# Tuning a minibinder against an acylphosphatase

The starting design is a 71-residue minibinder that rests its second and third helices against an acylphosphatase from unclassified Candidatus Micrarchaeota.

Target sequence: MACKRFVFEGRVQGVCFREKAARVARELGVKGWVRNLSGGGVECVVEGDAGEFLERVKNLSFPVRVDRVTQQDCAPERFDGFKVRASK

Starting design: SKKRRKLAKLAKKLAKVVAKEEPNDNLQDLTQGLQLAVTKREYTYFLRELGKRVKSKRAARIIRKMRKVVA

A model of the two together, with the target as the first chain:
Amino acid sequence: MACKRFVFEGRVQGVCFREKAARVARELGVKGWVRNLSGGGVECVVEGDAGEFLERVKNLSFPVRVDRVTQQDCAPERFDGFKVRASK
Amino acid sequence: SKKRRKLAKLAKKLAKVVAKEEPNDNLQDLTQGLQLAVTKREYTYFLRELGKRVKSKRAARIIRKMRKVVA
Repeated sequence: MACKRFVFEGRVQGVCFREKAARVARELGVKGWVRNLSGGGVECVVEGDAGEFLERVKNLSFPVRVDRVTQQDCAPERFDGFKVRASK
Repeated sequence: SKKRRKLAKLAKKLAKVVAKEEPNDNLQDLTQGLQLAVTKREYTYFLRELGKRVKSKRAARIIRKMRKVVA
């Protein structure tokens, strides 16, 4: 199964982005995790329908504002559902 | 500005009260967002969401005071 890593930048911390992303992931049945980064971004790793996940989270309503997304393929991991992980 | 400085002080106080009296990841995220707010729209959003969720009377008083300053 394909695994994608995303880094979101913008107004993505302090806006419940992680919990909103987790809800989207569970609605779509994707596995992976989300965490805050010390530089102000949010990192996700997603196994499953990463395209639909991306579209949903980048278009989250105010106060979320996604200004930039970088993405890349990632090595497979073992995922237990979709988790909010400790900040890095 | 005088108004912004007052809001910054109250937002910091609110974050401390919430962290002490009802620690919760969503409340922590919202108080962080409030401390970073700059526009009236942002303040209004965060104060509304926090007001729905806090149970502490002290937190509620700070929220009410902030809403008056924002208005």

On binder helix 2, Asp29 hydrogen-bonds to the backbone of the target's Gly14–Val15–Cys16 loop and forms a salt bridge with target Arg18. Helix 3 lies across the target's Arg11, Phe62 and Pro63.

Every structure and outcome here is a computer's forecast, with nothing measured at the bench. Each step edits the current lead, the best design so far, and is compared with it.

## Across both helices

Step 1. Binder Asn26 leans against target Glu19. What does N26L do?

Prediction: It is strongly disfavored by the calculation, and the binder can no longer be placed reliably. A polar amide probably suits this acidic neighbor better than a hydrocarbon does.

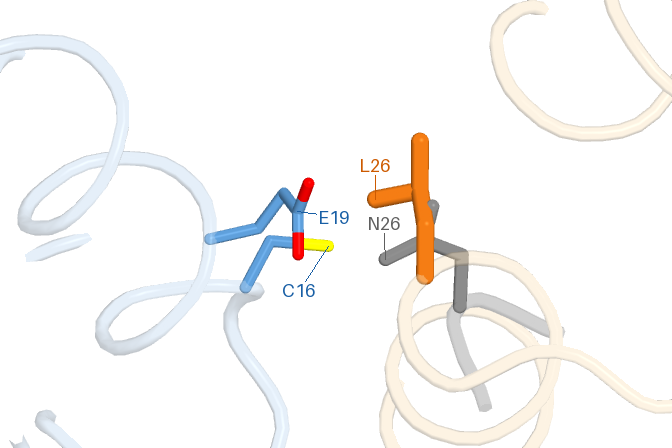
N26L near target Cys16 and Glu19, with the old side chain gray, the new one orange and target residues blue. These views use one predicted model apiece and draw its polar contacts as dashes; the description keeps to bonds found in a majority of the models.

Step 2. Binder Gln28 has no lasting target contact, while Glu42 forms a salt bridge with target Arg11 and touches Phe62. How does Q28L/E42L fare?

Prediction: The pair outperforms the start in silico and becomes the current lead. Leu28 also lacks a steady partner, while Leu42 lies against Arg11 and Phe62. Binder Asn26 gains a hydrogen bond to target Glu19, and Asp29 loses its bond to Val15. Nonpolar packing at 42 may help, but neither edit is tested alone.

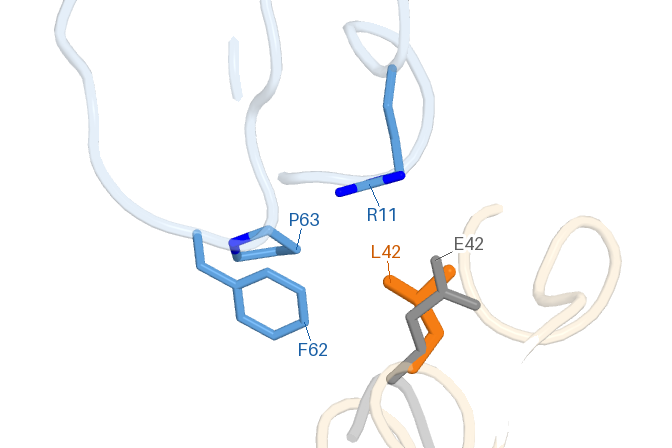
E42L beside target Arg11, Phe62 and Pro63.

Step 3. Binder Gln32, in helix 2, contacts target Gly14. What follows from Q32P?

Prediction: It is predicted to destabilize the complex severely, and no dependable arrangement emerges. Proline lacks a backbone amide hydrogen and may distort the helix carrying Asp29.

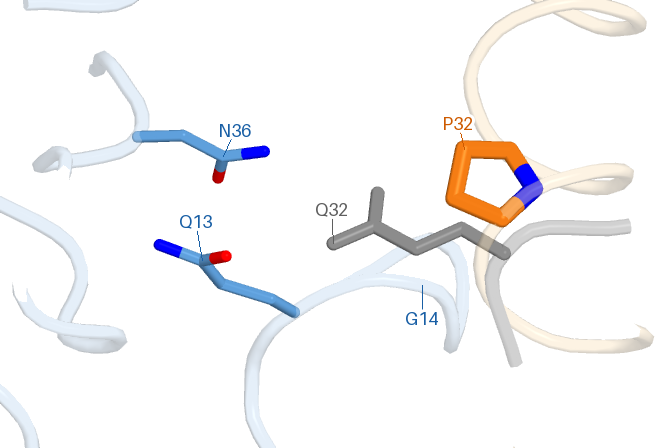
Q32P near target Gln13, Gly14 and Asn36.

Step 4. In the current lead, Phe46 on helix 3 rests on target Pro63. Does F46L help or hurt?

Prediction: It is predicted to improve binding and is carried forward. Leu46 only grazes target Gly14. Binder Asp29 regains its bond to Val15 and adds one to target Asn36, and Asn26 settles against Glu19, although the packing of Asp29 on Cys16 and Gln32 on Gly14 is lost. The smaller side chain may let helix 2 seat better.

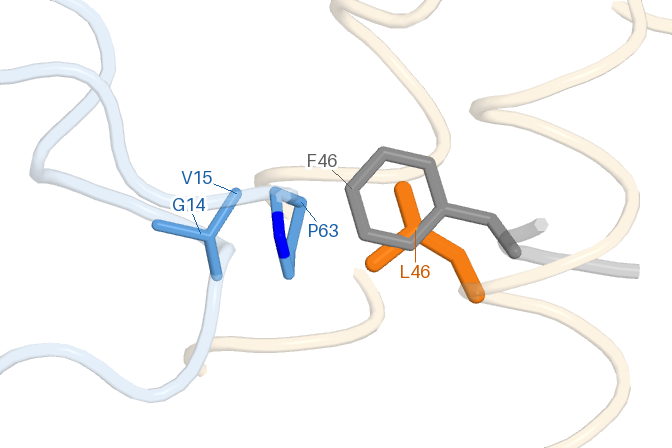
F46L with target Gly14, Val15 and Pro63.

## Helix 3 beside Arg11 and Gly14 of the target

Step 5. Binder Leu42 sits against target Arg11 and Phe62. What happens with L42Q?

Prediction: The variant underperforms in silico by a wide margin. Gln42 keeps only Phe62, while binder Tyr45 slips off that ring and Asn26 loses its packing with Glu19. This patch seems to prefer a nonpolar partner.

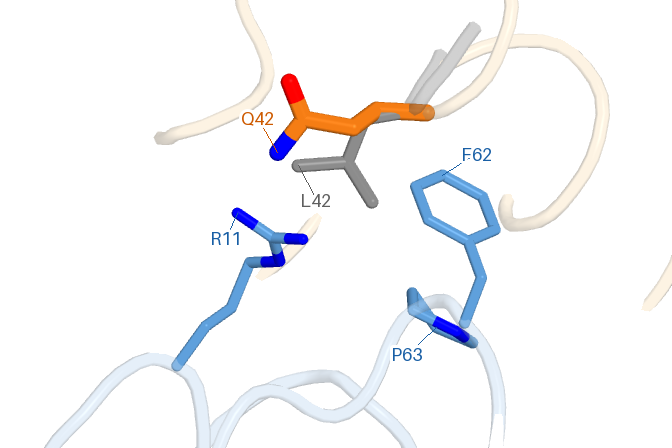
L42Q beside target Arg11, Phe62 and Pro63.

Step 6. Binder Leu46 just brushes target Gly14. How does L46Y compare?

Prediction: It is predicted to impair binding greatly. Tyr46 hydrogen-bonds to the Gly14 backbone, but target Glu19 loses its packing with binder Asn26 and a salt bridge with binder Arg53. Asp29 also loses Asn36. Fitting the ring in may displace the rest of the interface.

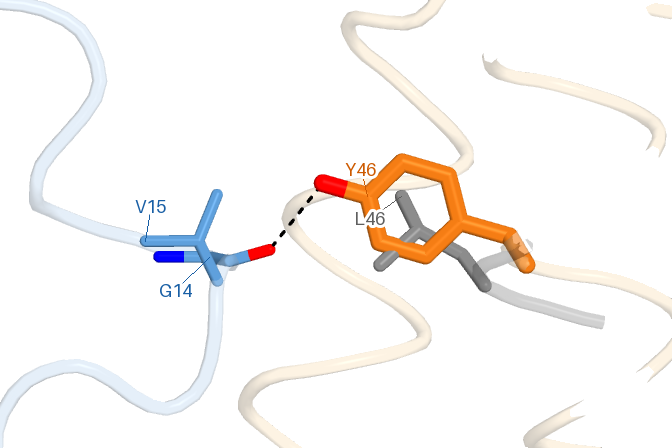
L46Y near target Gly14 and Val15.

## Around the target's loops

Step 7. Binder Leu30, on helix 2, covers target Cys16. What is the effect of L30D?

Prediction: The calculation heavily disfavors it and finds no trustworthy placement. Aspartate probably removes a nonpolar contact while crowding negative charge near binder Asp29 and target Glu19.

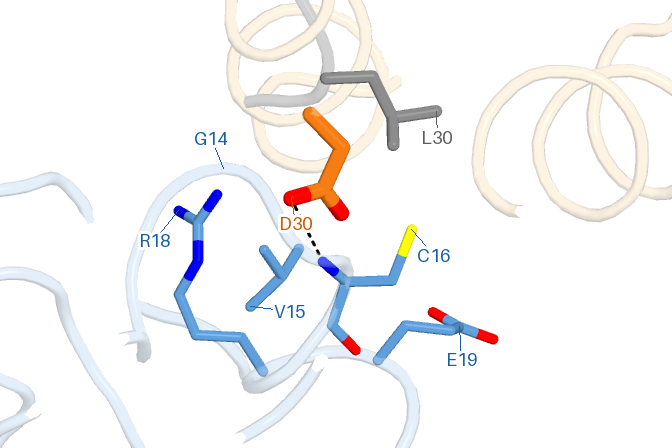
L30D with target Gly14, Val15, Cys16, Arg18 and Glu19.

Step 8. Binder Leu42 touches both Phe62 and the positively charged Arg11 of the target. What about L42D?

Prediction: It is predicted to destabilize the complex markedly. Asp42 makes a salt bridge with Arg11 but leaves Phe62. The charge pair apparently cannot repay the lost packing and the cost of stripping water from a carboxylate.

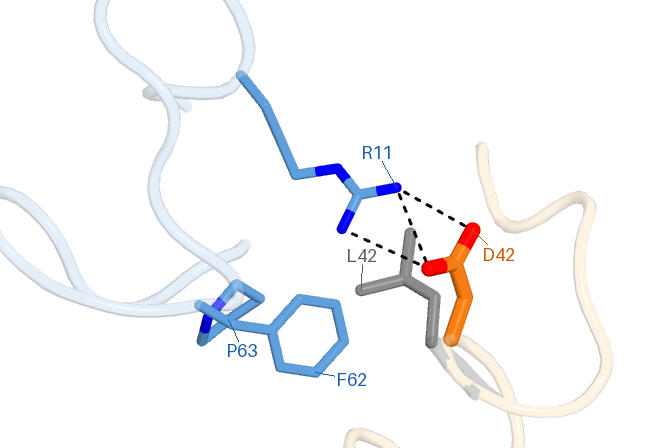
L42D beside target Arg11, Phe62 and Pro63.

Step 9. Binder Asp29 engages the target backbone from Gly14 to Cys16, along with Arg18 and Asn36. What does D29E, one methylene longer, do?

Prediction: It underperforms the current lead in silico. Glu29 keeps Gly14 and Arg18 but loses the bonds to Val15, Cys16 and Asn36, and binder Asn26 loses its packing with Glu19. The loop likely needs the carboxylate at aspartate's reach.

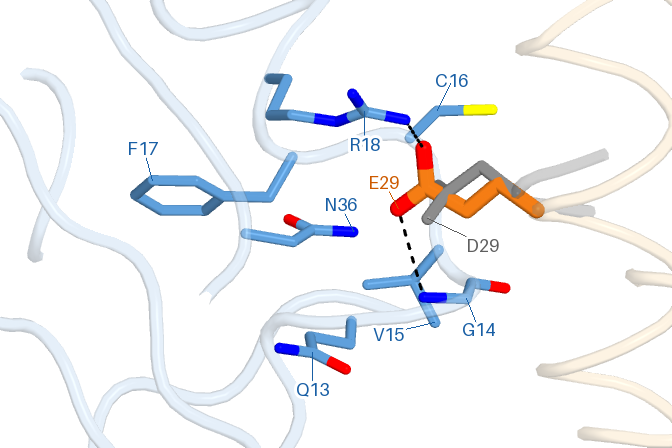
D29E at the target's Gln13–Arg18 stretch and Asn36.

Step 10. Binder Leu46 still makes only glancing contact with target Gly14. How does L46K fare?

Prediction: It is sharply disfavored by the calculation. Lys46 hydrogen-bonds to the Gly14 backbone, while binder Tyr45 loses target Phe62. As with tyrosine, a new bond comes with losses elsewhere, suggesting that a modest nonpolar residue fits best.

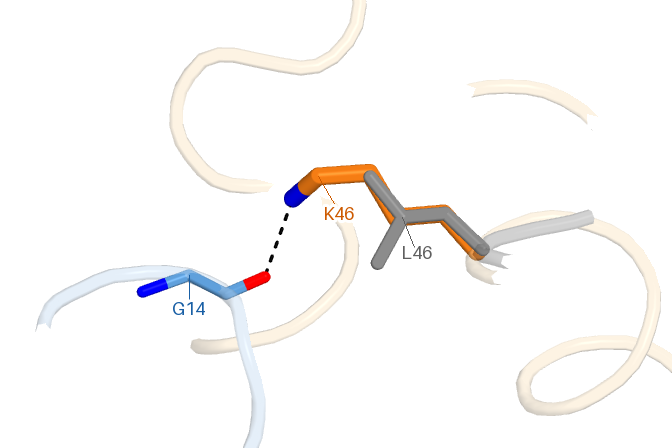
L46K near target Gly14.

## The target's Phe62 patch and Gly14 loop

Step 11. Binder Arg41, on helix 3, lies along target Phe62. Does R41K matter?

Prediction: Computed binding is essentially unchanged, so Arg41 stays. Lys41 also contacts Phe62, presumably because either long, flexible chain can lie against the ring.

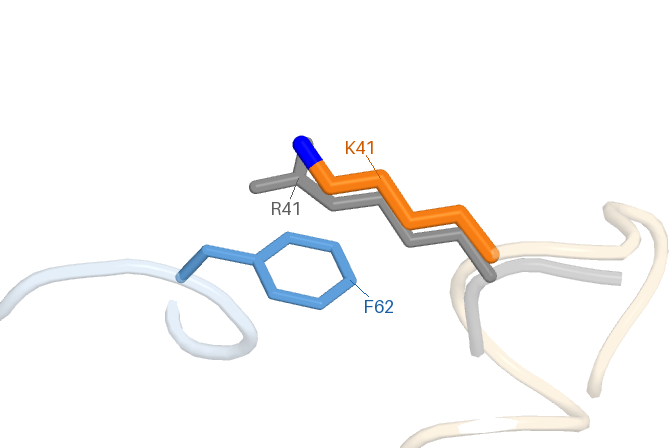
R41K beside target Phe62.

Step 12. Binder Tyr45, also on helix 3, covers target Phe62 and Pro63 and hydrogen-bonds to target Lys20. What comes of Y45T?

Prediction: It is predicted to stabilize the complex and joins the current lead. Thr45 keeps Phe62 and Pro63, though the Lys20 bond disappears, as does the bond from binder Asp29 to Asn36. The contacts do not explain the gain.

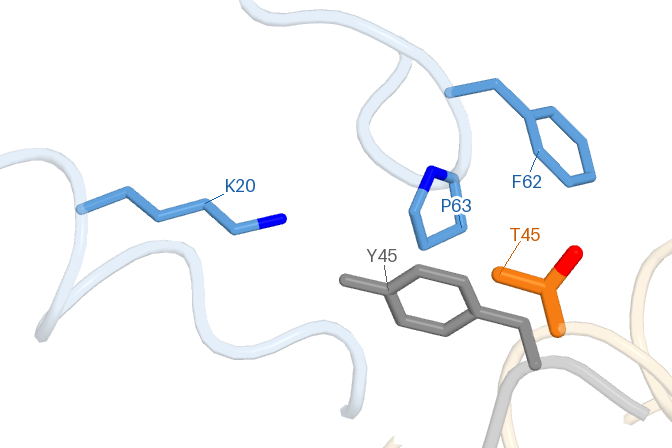
Y45T with target Lys20, Phe62 and Pro63.

Step 13. Binder Leu42 remains against target Arg11 and Phe62. How does L42F compare?

Prediction: It is predicted to impair binding. Phe42 keeps both partners and also reaches target Val15 and Pro63, so broader contact is not enough. The rigid ring may fit less comfortably than leucine.

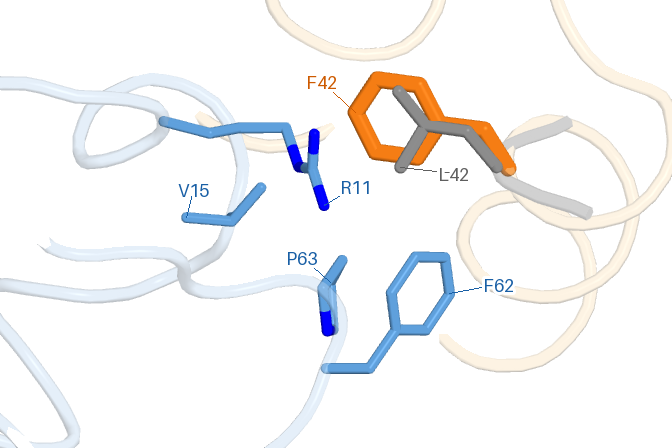
L42F among target Arg11, Val15, Phe62 and Pro63.

Step 14. Binder Arg41 flanks the ring of target Phe62. What does R41W bring?

Prediction: It badly underperforms in silico. Trp41 hardly reaches Phe62, and binder Leu42 loses that residue too. The bulky indole may push helix 3 off the patch.

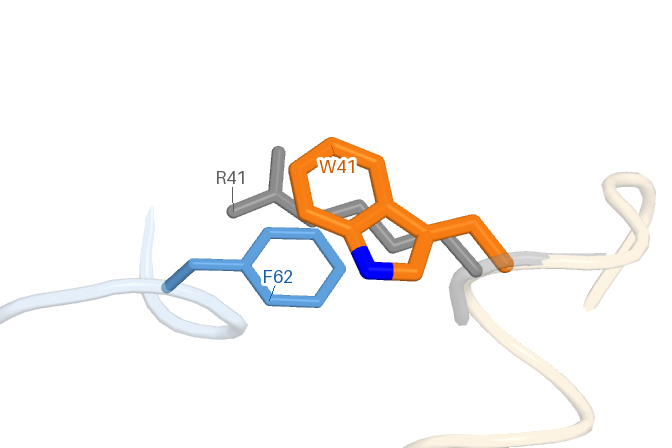
R41W beside target Phe62.

Step 15. Binder Asp29 holds the target's Gly14–Cys16 backbone and pairs with Arg18. What happens with D29Q?

Prediction: The calculation strongly disfavors it. Gln29 bonds only to target Asn36, and binder Asp25 picks up a salt bridge with Arg18. Taken with D29E, this suggests that both charge and length matter.

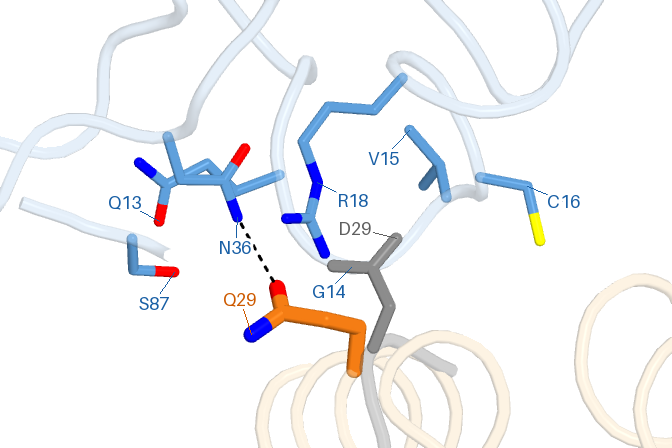
D29Q near target Gly14, Val15, Cys16, Arg18 and Asn36.

Step 16. Binder Thr45 rests on target Phe62 and Pro63. What does T45V change?

Prediction: The two designs are about level in silico, and Thr45 is retained. The similarly shaped valine meets the same residues, so the hydroxyl seems dispensable.

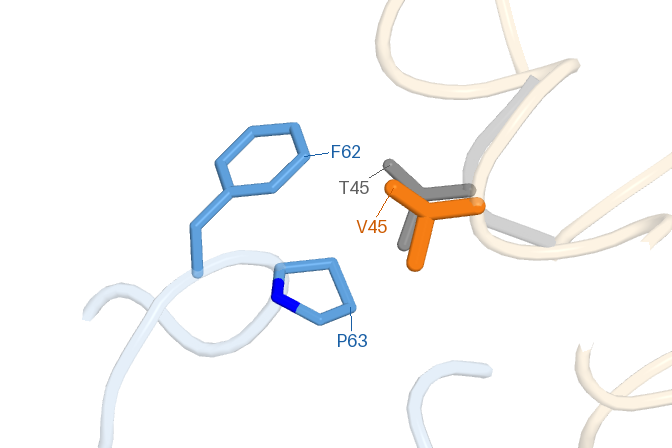
T45V beside target Phe62 and Pro63.

## The whole interface

The best design overall carries Q28L/E42L/Y45T/F46L. It far outperforms the start in silico, and its interface is predicted with confidence.

Final design: SKKRRKLAKLAKKLAKVVAKEEPNDNLLDLTQGLQLAVTKRLYTTLLRELGKRVKSKRAARIIRKMRKVVA

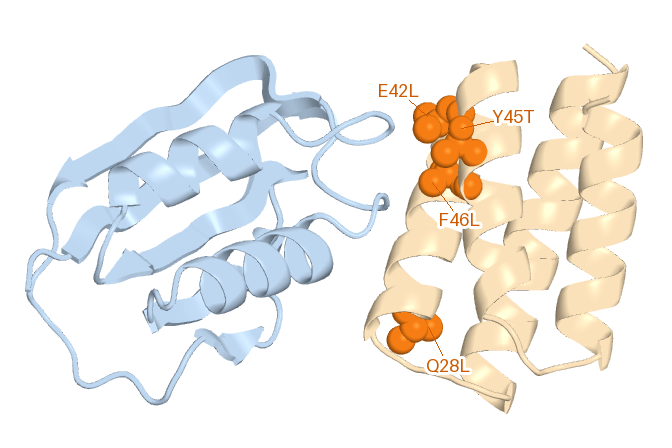
The final complex, with the target pale blue, the binder pale orange and side chains that differ from the start as orange spheres.

On binder helix 2, the predictions favor aspartate at 29, whose short, charged side chain meets both the target's Gly14–Cys16 backbone and Arg18. Beside it they favor nonpolar Leu30 on target Cys16 and polar Asn26 at target Glu19, which also pairs with binder Arg53.

On helix 3, they favor restrained packing around target Phe62 and Pro63: arginine or lysine at 41, leucine at 42, and a small branched threonine or valine at 45. Leucine does best of the residues tried at 46, despite its light contact.

The calculations argue against proline at 32, acidic or polar residues at 42, lysine at 46, and aromatic rings at 41, 42 or 46. On this target, a new hydrogen bond or salt bridge is not expected to pay when it comes at the cost of the loop contacts or the packing on Phe62.